The target, an antirestriction protein from Ackermannviridae sp., poses a chemical problem: it is rich in acidic residues, yet the site of interest sets greasy helical surfaces beside a strand edge. A binder must cover the former and hydrogen bond to the latter without stranding a charge away from water.

Target sequence: MTTTIREYIKDNCHIDYDAVIAYFESGYCNVEVDIDFEYDDEKEAGEFEISEDYDDYYSEIDLQKELADALIEKAEENYQCDDDGFEDMVNELYIDPCIEGAANPDTIYRYFDYDSFRRDLLMGDYFEHNGYYFLAY

Starting minibinder sequence: VNFRDDDNELVFFVPMPLGDGRYILADVIARRDPRTGRWLLLVRFSAADEEEAARLRRLRRRRR

All structures and binding effects here are model predictions, and experiments might show otherwise. Each variant is built on the reference, the best design so far, and mutations always concern the binder.

## Variant 1

Q: Ala26 grazes target Leu67, while Asp7 and Arg63 have no steady partner. Is predicted binding better after aspartate 7 to tryptophan, alanine 26 to leucine and arginine 63 to asparagine?

A: No, it is far worse, and no reliable complex emerges. Leucine may crowd the strand face near target Leu67, but no mutation is isolated.

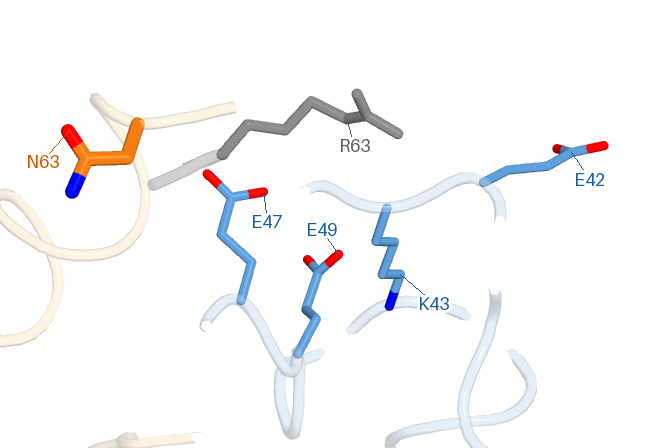
Arginine 63 to asparagine with target Glu42, Lys43, Glu47 and Glu49; close-ups show old side chains gray, new ones orange and target residues blue. The close-ups each come from a single predicted structure, whose polar contacts are dashed; a bond that most other predictions lack is treated as absent in the text.

## Variant 2

Q: Pro15's backbone hydrogen bonds to target Gln64; Asp6 and Leu10 lack steady contacts. How would predicted binding shift with aspartate 6 to serine, leucine 10 to glutamate and proline 15 to leucine?

A: It would probably strengthen, and this becomes the reference. Leu15 keeps the hydrogen bond, Ser6 and Glu10 stay unengaged, and Leu18 gains packing against target Ile21 and Phe24. Removing proline may relax the strand leading to Leu18, though all three mutations share the credit.

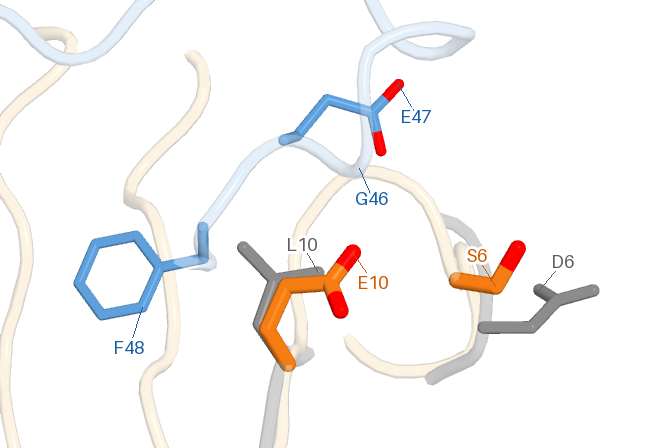
Leucine 10 to glutamate and aspartate 6 to serine, with target Gly46, Glu47 and Phe48.

## Variant 3

Q: Leu15 holds that backbone bond to target Gln64. How does the leucine 15 to lysine variant bind in the model, compared with the reference?

A: Far more weakly. Lys15 lies against target Asp56 and Tyr57 instead. Val14 leaves target Leu63, and a salt bridge from binder Arg60 to target Glu60 disappears. The acidic surface may draw lysine away and drag its strand along, so opposite charge is no guarantee of improvement.

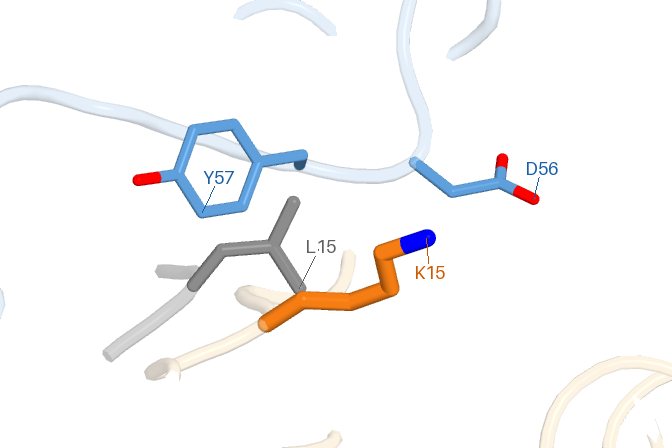
Leucine 15 to lysine, with target Asp56 and Tyr57.

## Variant 4

Q: Leu42, on the strand that pairs with the target, rests against target Glu32. What is the predicted net effect of leucine 42 to proline?

A: A net loss in predicted binding. Pro42 only brushes target Val31 and Glu32. With its constrained backbone and missing amide hydrogen, proline probably distorts the pairing strand.

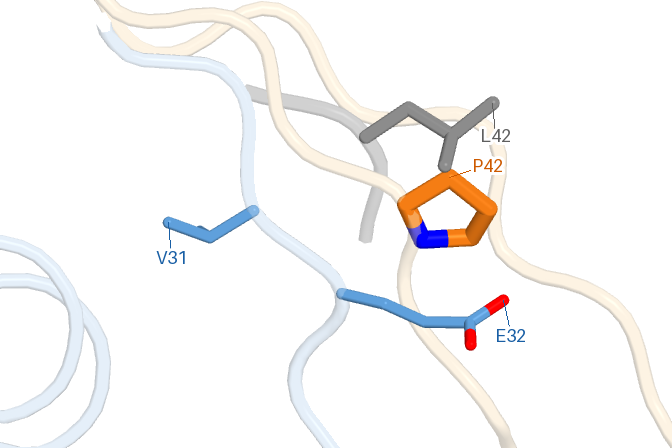
Leucine 42 to proline, with target Val31 and Glu32.

## Variant 5

Q: Asp7 is unengaged, and Leu18 touches target Arg6, Ile21 and Phe24. Phe45 pairs its backbone with target Cys29 and covers Cys29, Val31, Leu67 and Leu71. Do aspartate 7 to histidine, leucine 18 to tyrosine and phenylalanine 45 to glycine reduce predicted affinity?

A: Yes, it seems to fall sharply, and the binder shifts position. His7 finds no partner, and Tyr18 trades target Phe24 for a hydrogen bond to Glu25. Gly45 loses the pairing and packing. The emptied hydrophobic pocket is the likeliest, though unproven, cause.

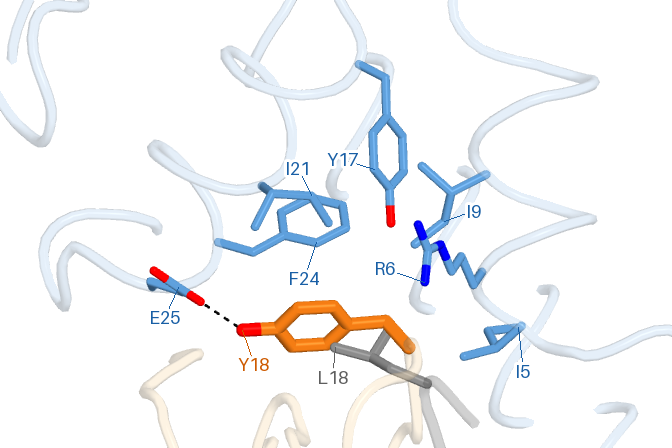
Leucine 18 to tyrosine, with target residues including Arg6, Ile21, Phe24 and Glu25.

## Variant 6

Q: Arg22 skims target Ile21 and Glu25, while Ile24 and Ala47 lean on target Phe24. Would arginine 22 to glutamate, isoleucine 24 to lysine and alanine 47 to glycine loosen the modelled grip?

A: Yes, greatly. Glu22 forms a salt bridge with target Arg6, and Lys24 still meets target Phe24, but Gly47 loses contact and Phe45 loses target Cys29 and Val31. Placing lysine's charge against a greasy patch may cost more than the bridge repays.

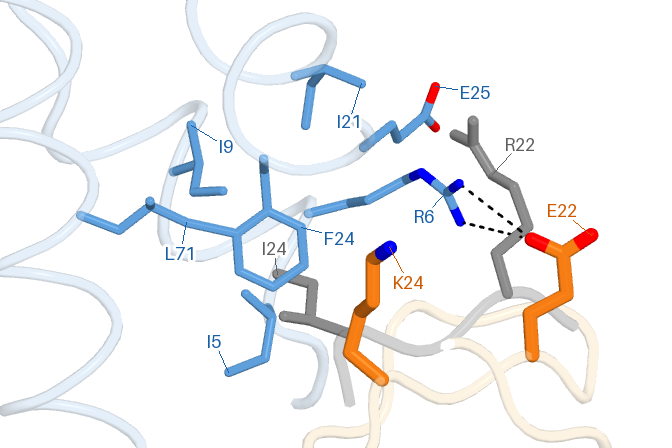
Isoleucine 24 to lysine and arginine 22 to glutamate, with target residues including Arg6, Phe24 and Glu25.

## Variant 7

Q: Leu40 touches target Asp34; Gly19 and Arg32 have no steady partner. Is predicted binding better after glycine 19 to isoleucine, arginine 32 to proline and leucine 40 to valine?

A: Not better; about the same, so the reference stays. Ile19, Pro32 and Val40 meet target Arg6, Tyr39 and Glu32 respectively, while the Arg60 bridge to target Glu60 goes. These contacts may be too peripheral to matter, or may offset each other.

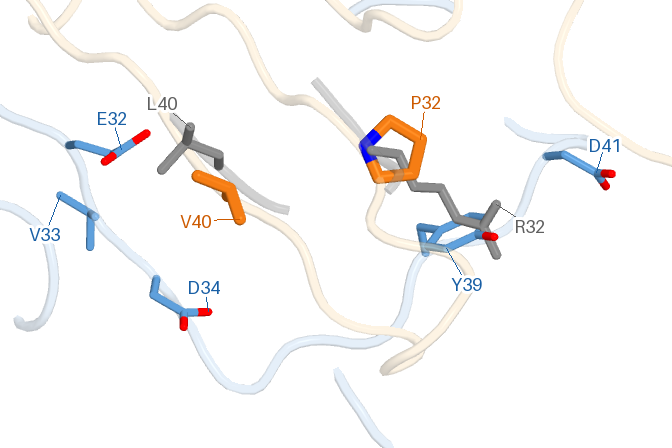
Leucine 40 to valine and arginine 32 to proline, with target residues including Glu32, Asp34 and Tyr39.

## Variant 8

Q: Arg44, on the pairing strand, sits loosely by target Gly27, Cys29 and Asn30. How would predicted binding shift with arginine 44 to histidine?

A: It would probably strengthen, making this the reference. His44 settles against target Gly27 and Asn30 and hydrogen bonds to Asn30, while Leu40 picks up target Glu32. A compact polar ring apparently fits here better than a long, flexible chain.

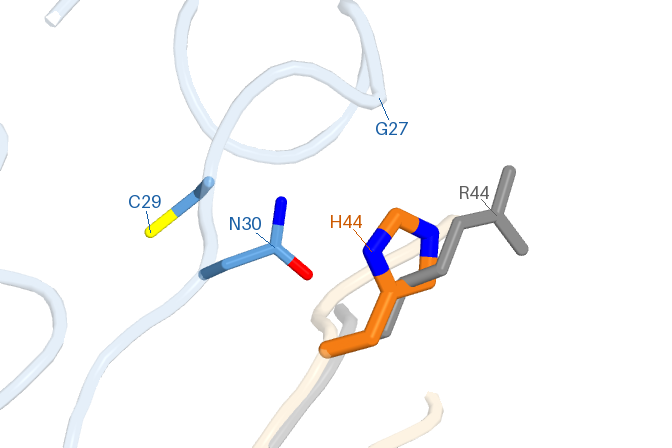
Arginine 44 to histidine, with target Gly27, Cys29 and Asn30.

## Variant 9

Q: Leu42 still rests on target Glu32. How does the leucine 42 to phenylalanine variant compare with the reference?

A: It is predicted to bind about as well and is not kept. Phe42 meets the same glutamate. Either side chain can presumably cover its carbon stem while preserving the strand.

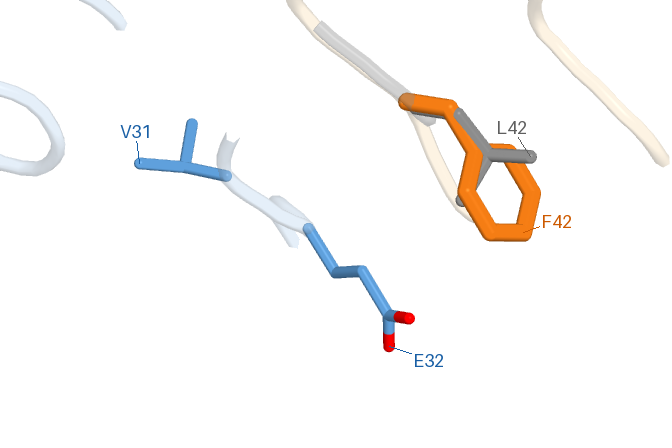
Leucine 42 to phenylalanine, with target Val31 and Glu32.

## Variant 10

Q: Asn2 is unengaged, Leu42 touches target Glu32, and Ala47 grazes target Phe24 and Glu25. What is the predicted net effect of asparagine 2 to leucine, leucine 42 to phenylalanine and alanine 47 to glycine?

A: A net gain in predicted binding, and all three are carried forward. Each position keeps its previous contacts, and Leu40 loses target Glu32, so contacts do not explain the gain. Phe42 alone was neutral, pointing to the other mutations or the combination.

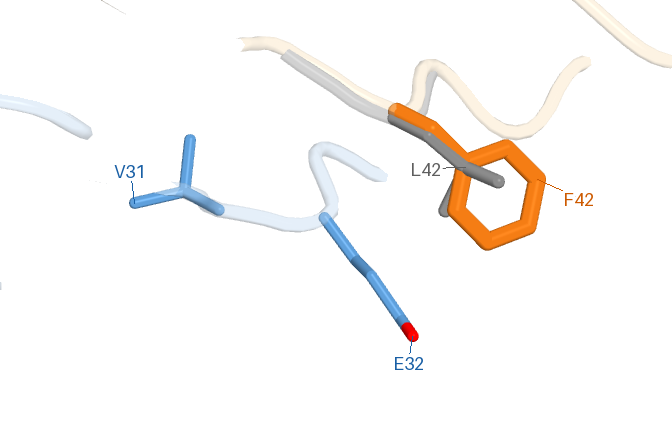
Leucine 42 to phenylalanine, with target Val31 and Glu32.

## Variant 11

Q: Asp7, Val28 and Arg62 make no lasting target contact. Do aspartate 7 to proline, valine 28 to isoleucine and arginine 62 to alanine reduce predicted affinity?

A: No, it seems steady, and the reference stands. Ile28 reaches target Leu67 and Val1 meets target Phe48, while Pro7 and Ala62 stay clear. Other binder residues already cover that leucine, perhaps leaving little to gain.

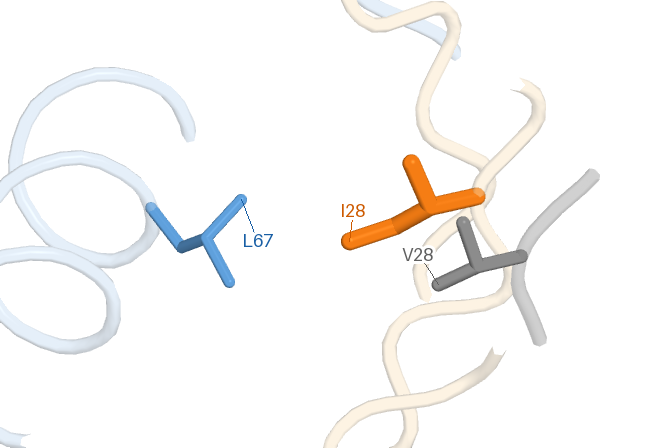
Valine 28 to isoleucine, with target Leu67.

## Variant 12

Q: Phe42 touches target Glu32, His44 engages target Gly27 and Asn30, and Arg62 is free. Would phenylalanine 42 to leucine, histidine 44 to asparagine and arginine 62 to alanine loosen the modelled grip?

A: Yes, it would loosen. Leu42 keeps its partner and Ala62 has none. Asn44 hydrogen bonds to target Asn30 and the backbone of Gly27 and Cys29, yet Val43 loses its packing on target Val31. Since position 42 tolerated either residue earlier, the lost histidine is the main suspect; its ring may matter more than extra hydrogen bonds.

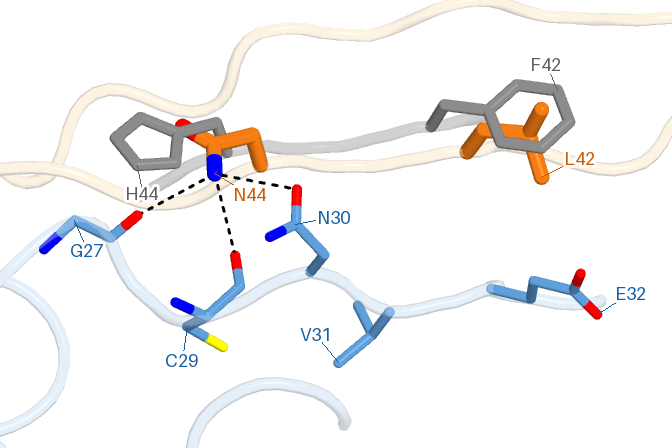
Histidine 44 to asparagine and phenylalanine 42 to leucine, with target Gly27, Cys29, Asn30, Val31 and Glu32.

## Variant 13

Q: Arg63, in the binder's helix, has no steady partner. Is predicted binding better after arginine 63 to alanine?

A: Not better; essentially unchanged, and not kept. Ala63 is equally unengaged, while Leu40 gains target Glu32 and Leu41 slips from target Val33. Losing this arginine therefore seems unlikely to explain variant 1.

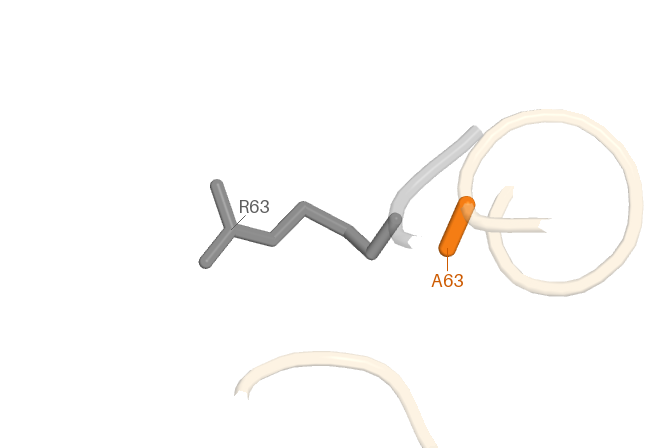
Arginine 63 to alanine, with no target residue near enough to draw.

## Variant 14

Q: Leu18 touches target Arg6 and Phe24. Val43 and Phe45 pair with the target strand and cover its Val31 and the nearby Leu67. How would predicted binding shift with leucine 18 to tryptophan, valine 43 to tyrosine and phenylalanine 45 to histidine?

A: It would likely weaken drastically, with no dependable placement of the binder. Bulk at 18 and 43 and polarity at 45 could each spoil the hydrophobic fit.

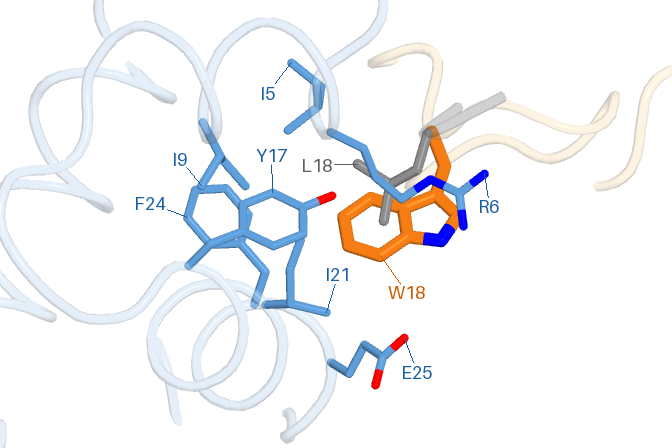
Leucine 18 to tryptophan, with target residues including Arg6, Ile21 and Phe24.

## Variant 15

Q: Phe12 grazes target Leu63, Leu18 touches target Arg6 and Phe24, and Leu41 pairs with target Val33 and covers Val33 and Ile35. How does a variant with phenylalanine 12 to isoleucine, leucine 18 to methionine and leucine 41 to tyrosine compare?

A: It is predicted to bind far more weakly than the reference, and its arrangement is uncertain. Tyrosine may be too large or polar for position 41, although the other mutations could contribute.

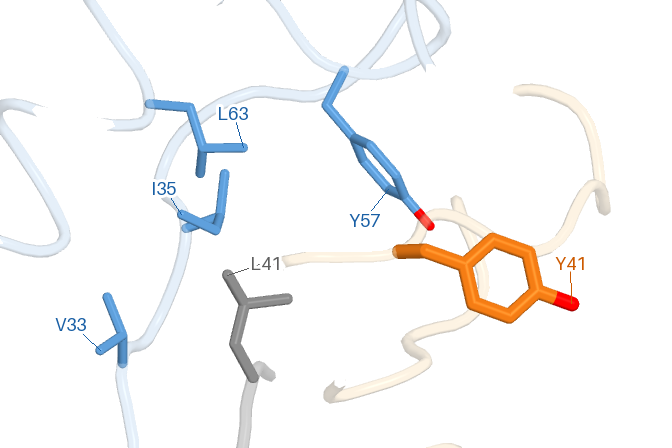
Leucine 41 to tyrosine, laid onto the earlier design's pose, with target Val33, Ile35, Tyr57 and Leu63.

## Variant 16

Q: Met16 nestles among target Ile5, Gln64, Leu67 and Ala68, Tyr23 brushes target Phe24, and Leu41 holds target Val33 and Ile35. What is the predicted net effect of methionine 16 to asparagine, tyrosine 23 to methionine and leucine 41 to tryptophan?

A: A large loss in predicted binding, with no trustworthy complex. Asparagine plausibly leaves a greasy pocket underfilled, and tryptophan may overfill the space at 41.

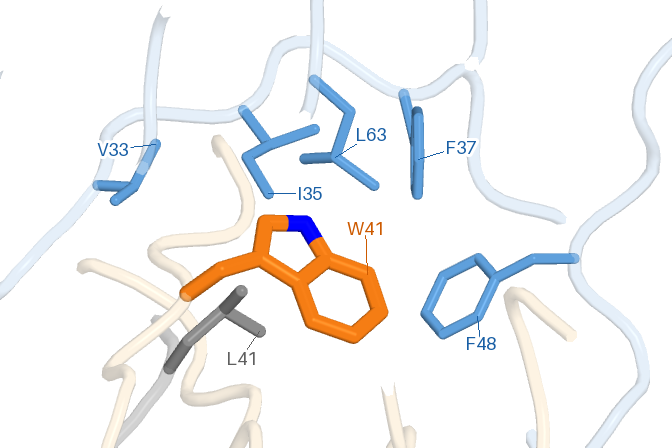
Leucine 41 to tryptophan, with target Val33, Ile35, Phe37, Phe48 and Leu63.

## Variant 17

Q: Arg22 forms a salt bridge with target Glu25, Ala26 grazes target Leu67, and Phe45 covers target Cys29, Val31, Leu67 and Leu71. Do arginine 22 to tryptophan, alanine 26 to tyrosine and phenylalanine 45 to glutamate reduce predicted affinity?

A: Yes, it seems to drop steeply, and no convincing arrangement is found. Burying a carboxylate at 45 is probably costly; the bridge is also forfeited, and tyrosine may crowd position 26.

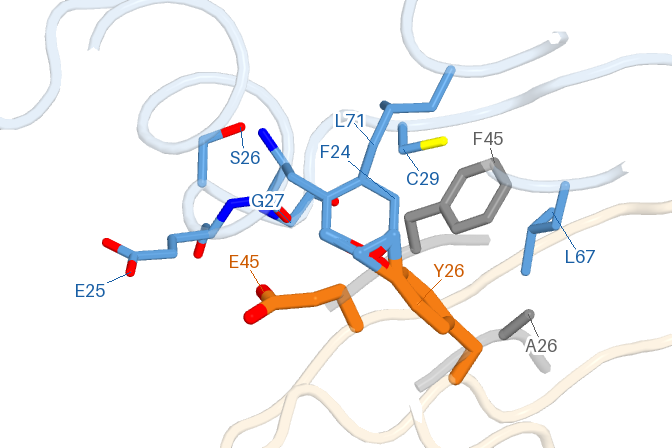
Phenylalanine 45 to glutamate and alanine 26 to tyrosine, with target residues including Phe24, Cys29, Leu67 and Leu71.

## Variant 18

Q: Arg62, in the helix, has no steady partner. Would arginine 62 to alanine alone loosen the modelled grip?

A: No, it stays about the same, as does the reference. Ala62 also makes no contact, which strengthens the suspicion against Asn44 in variant 12.

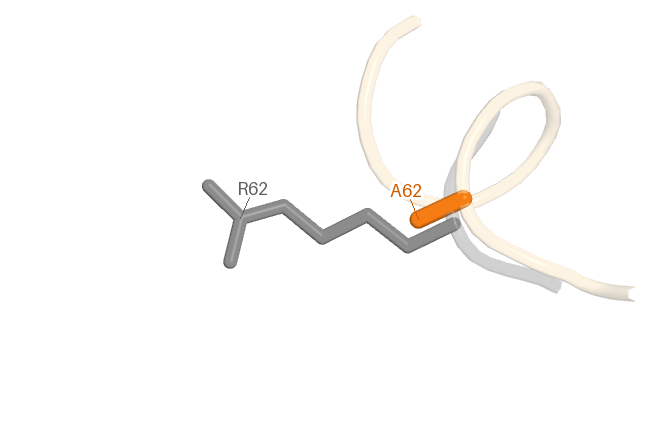
Arginine 62 to alanine, with no target residue within drawing range.

## Variant 19

Q: Leu18 touches target Arg6 and Phe24, Phe42 touches target Glu32, and Val43 covers target Val31 and Leu67. Is predicted binding better after leucine 18 to tyrosine, phenylalanine 42 to asparagine and valine 43 to arginine?

A: No, it is far worse, without a credible bound structure. Forcing arginine between hydrophobic residues is a likely cause, though it is not isolated.

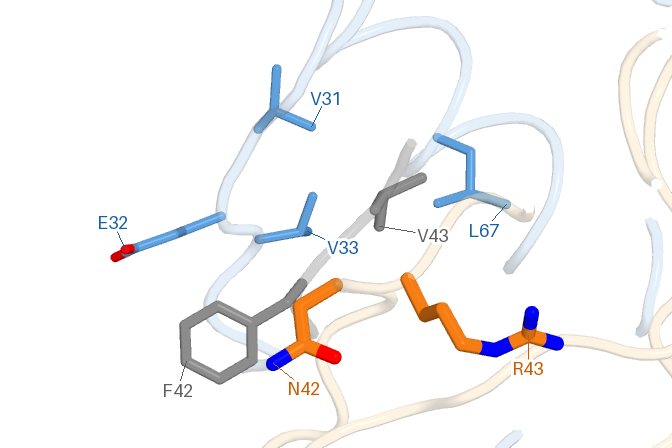
Valine 43 to arginine and phenylalanine 42 to asparagine, laid onto the earlier design's pose, with target Val31, Glu32, Val33 and Leu67.

## What the target wants

The best design is variant 10, carrying Leu2, Ser6, Glu10, Leu15, Phe42, His44 and Gly47. It is predicted to bind far better than the start, with a confidently modelled interface.

Final sequence: VLFRDSDNEEVFFVLMPLGDGRYILADVIARRDPRTGRWLLFVHFSGADEEEAARLRRLRRRRR

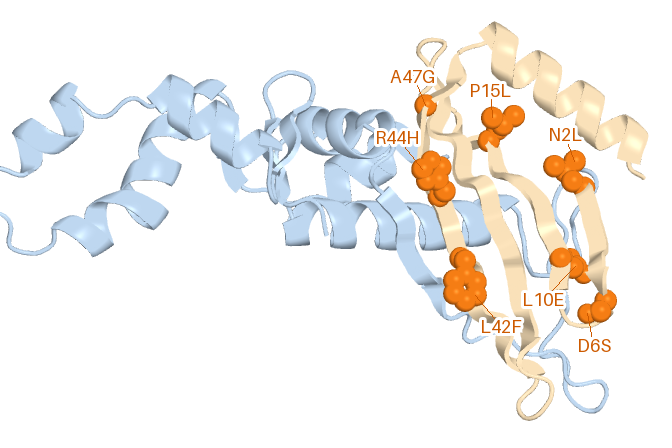
The final complex, with the target pale blue, the binder pale orange and side chains that differ from the start as orange spheres.

The predictions favor an unbroken strand in which binder Trp39, Leu41, Val43 and Phe45 pair with the backbone of target Ile35, Val33, Val31 and Cys29. They favor moderate aliphatic side chains at 41 and 43, a nonpolar ring at 45, and hydrophobic Val14, Met16, Leu18 and Ile24 against the target's helices. Around this core, histidine suits 44, leucine or phenylalanine suits 42, and Arg22 and Arg38 meet target acids. The arginines at 62 and 63 each appear dispensable.

The predictions disfavor lysine at 15 and proline at 42. Less certainly, because those mutations come in groups, they disfavor added bulk at 18, 26, 41 and 43, and polar or charged replacements at 16, 24, 43 and 45.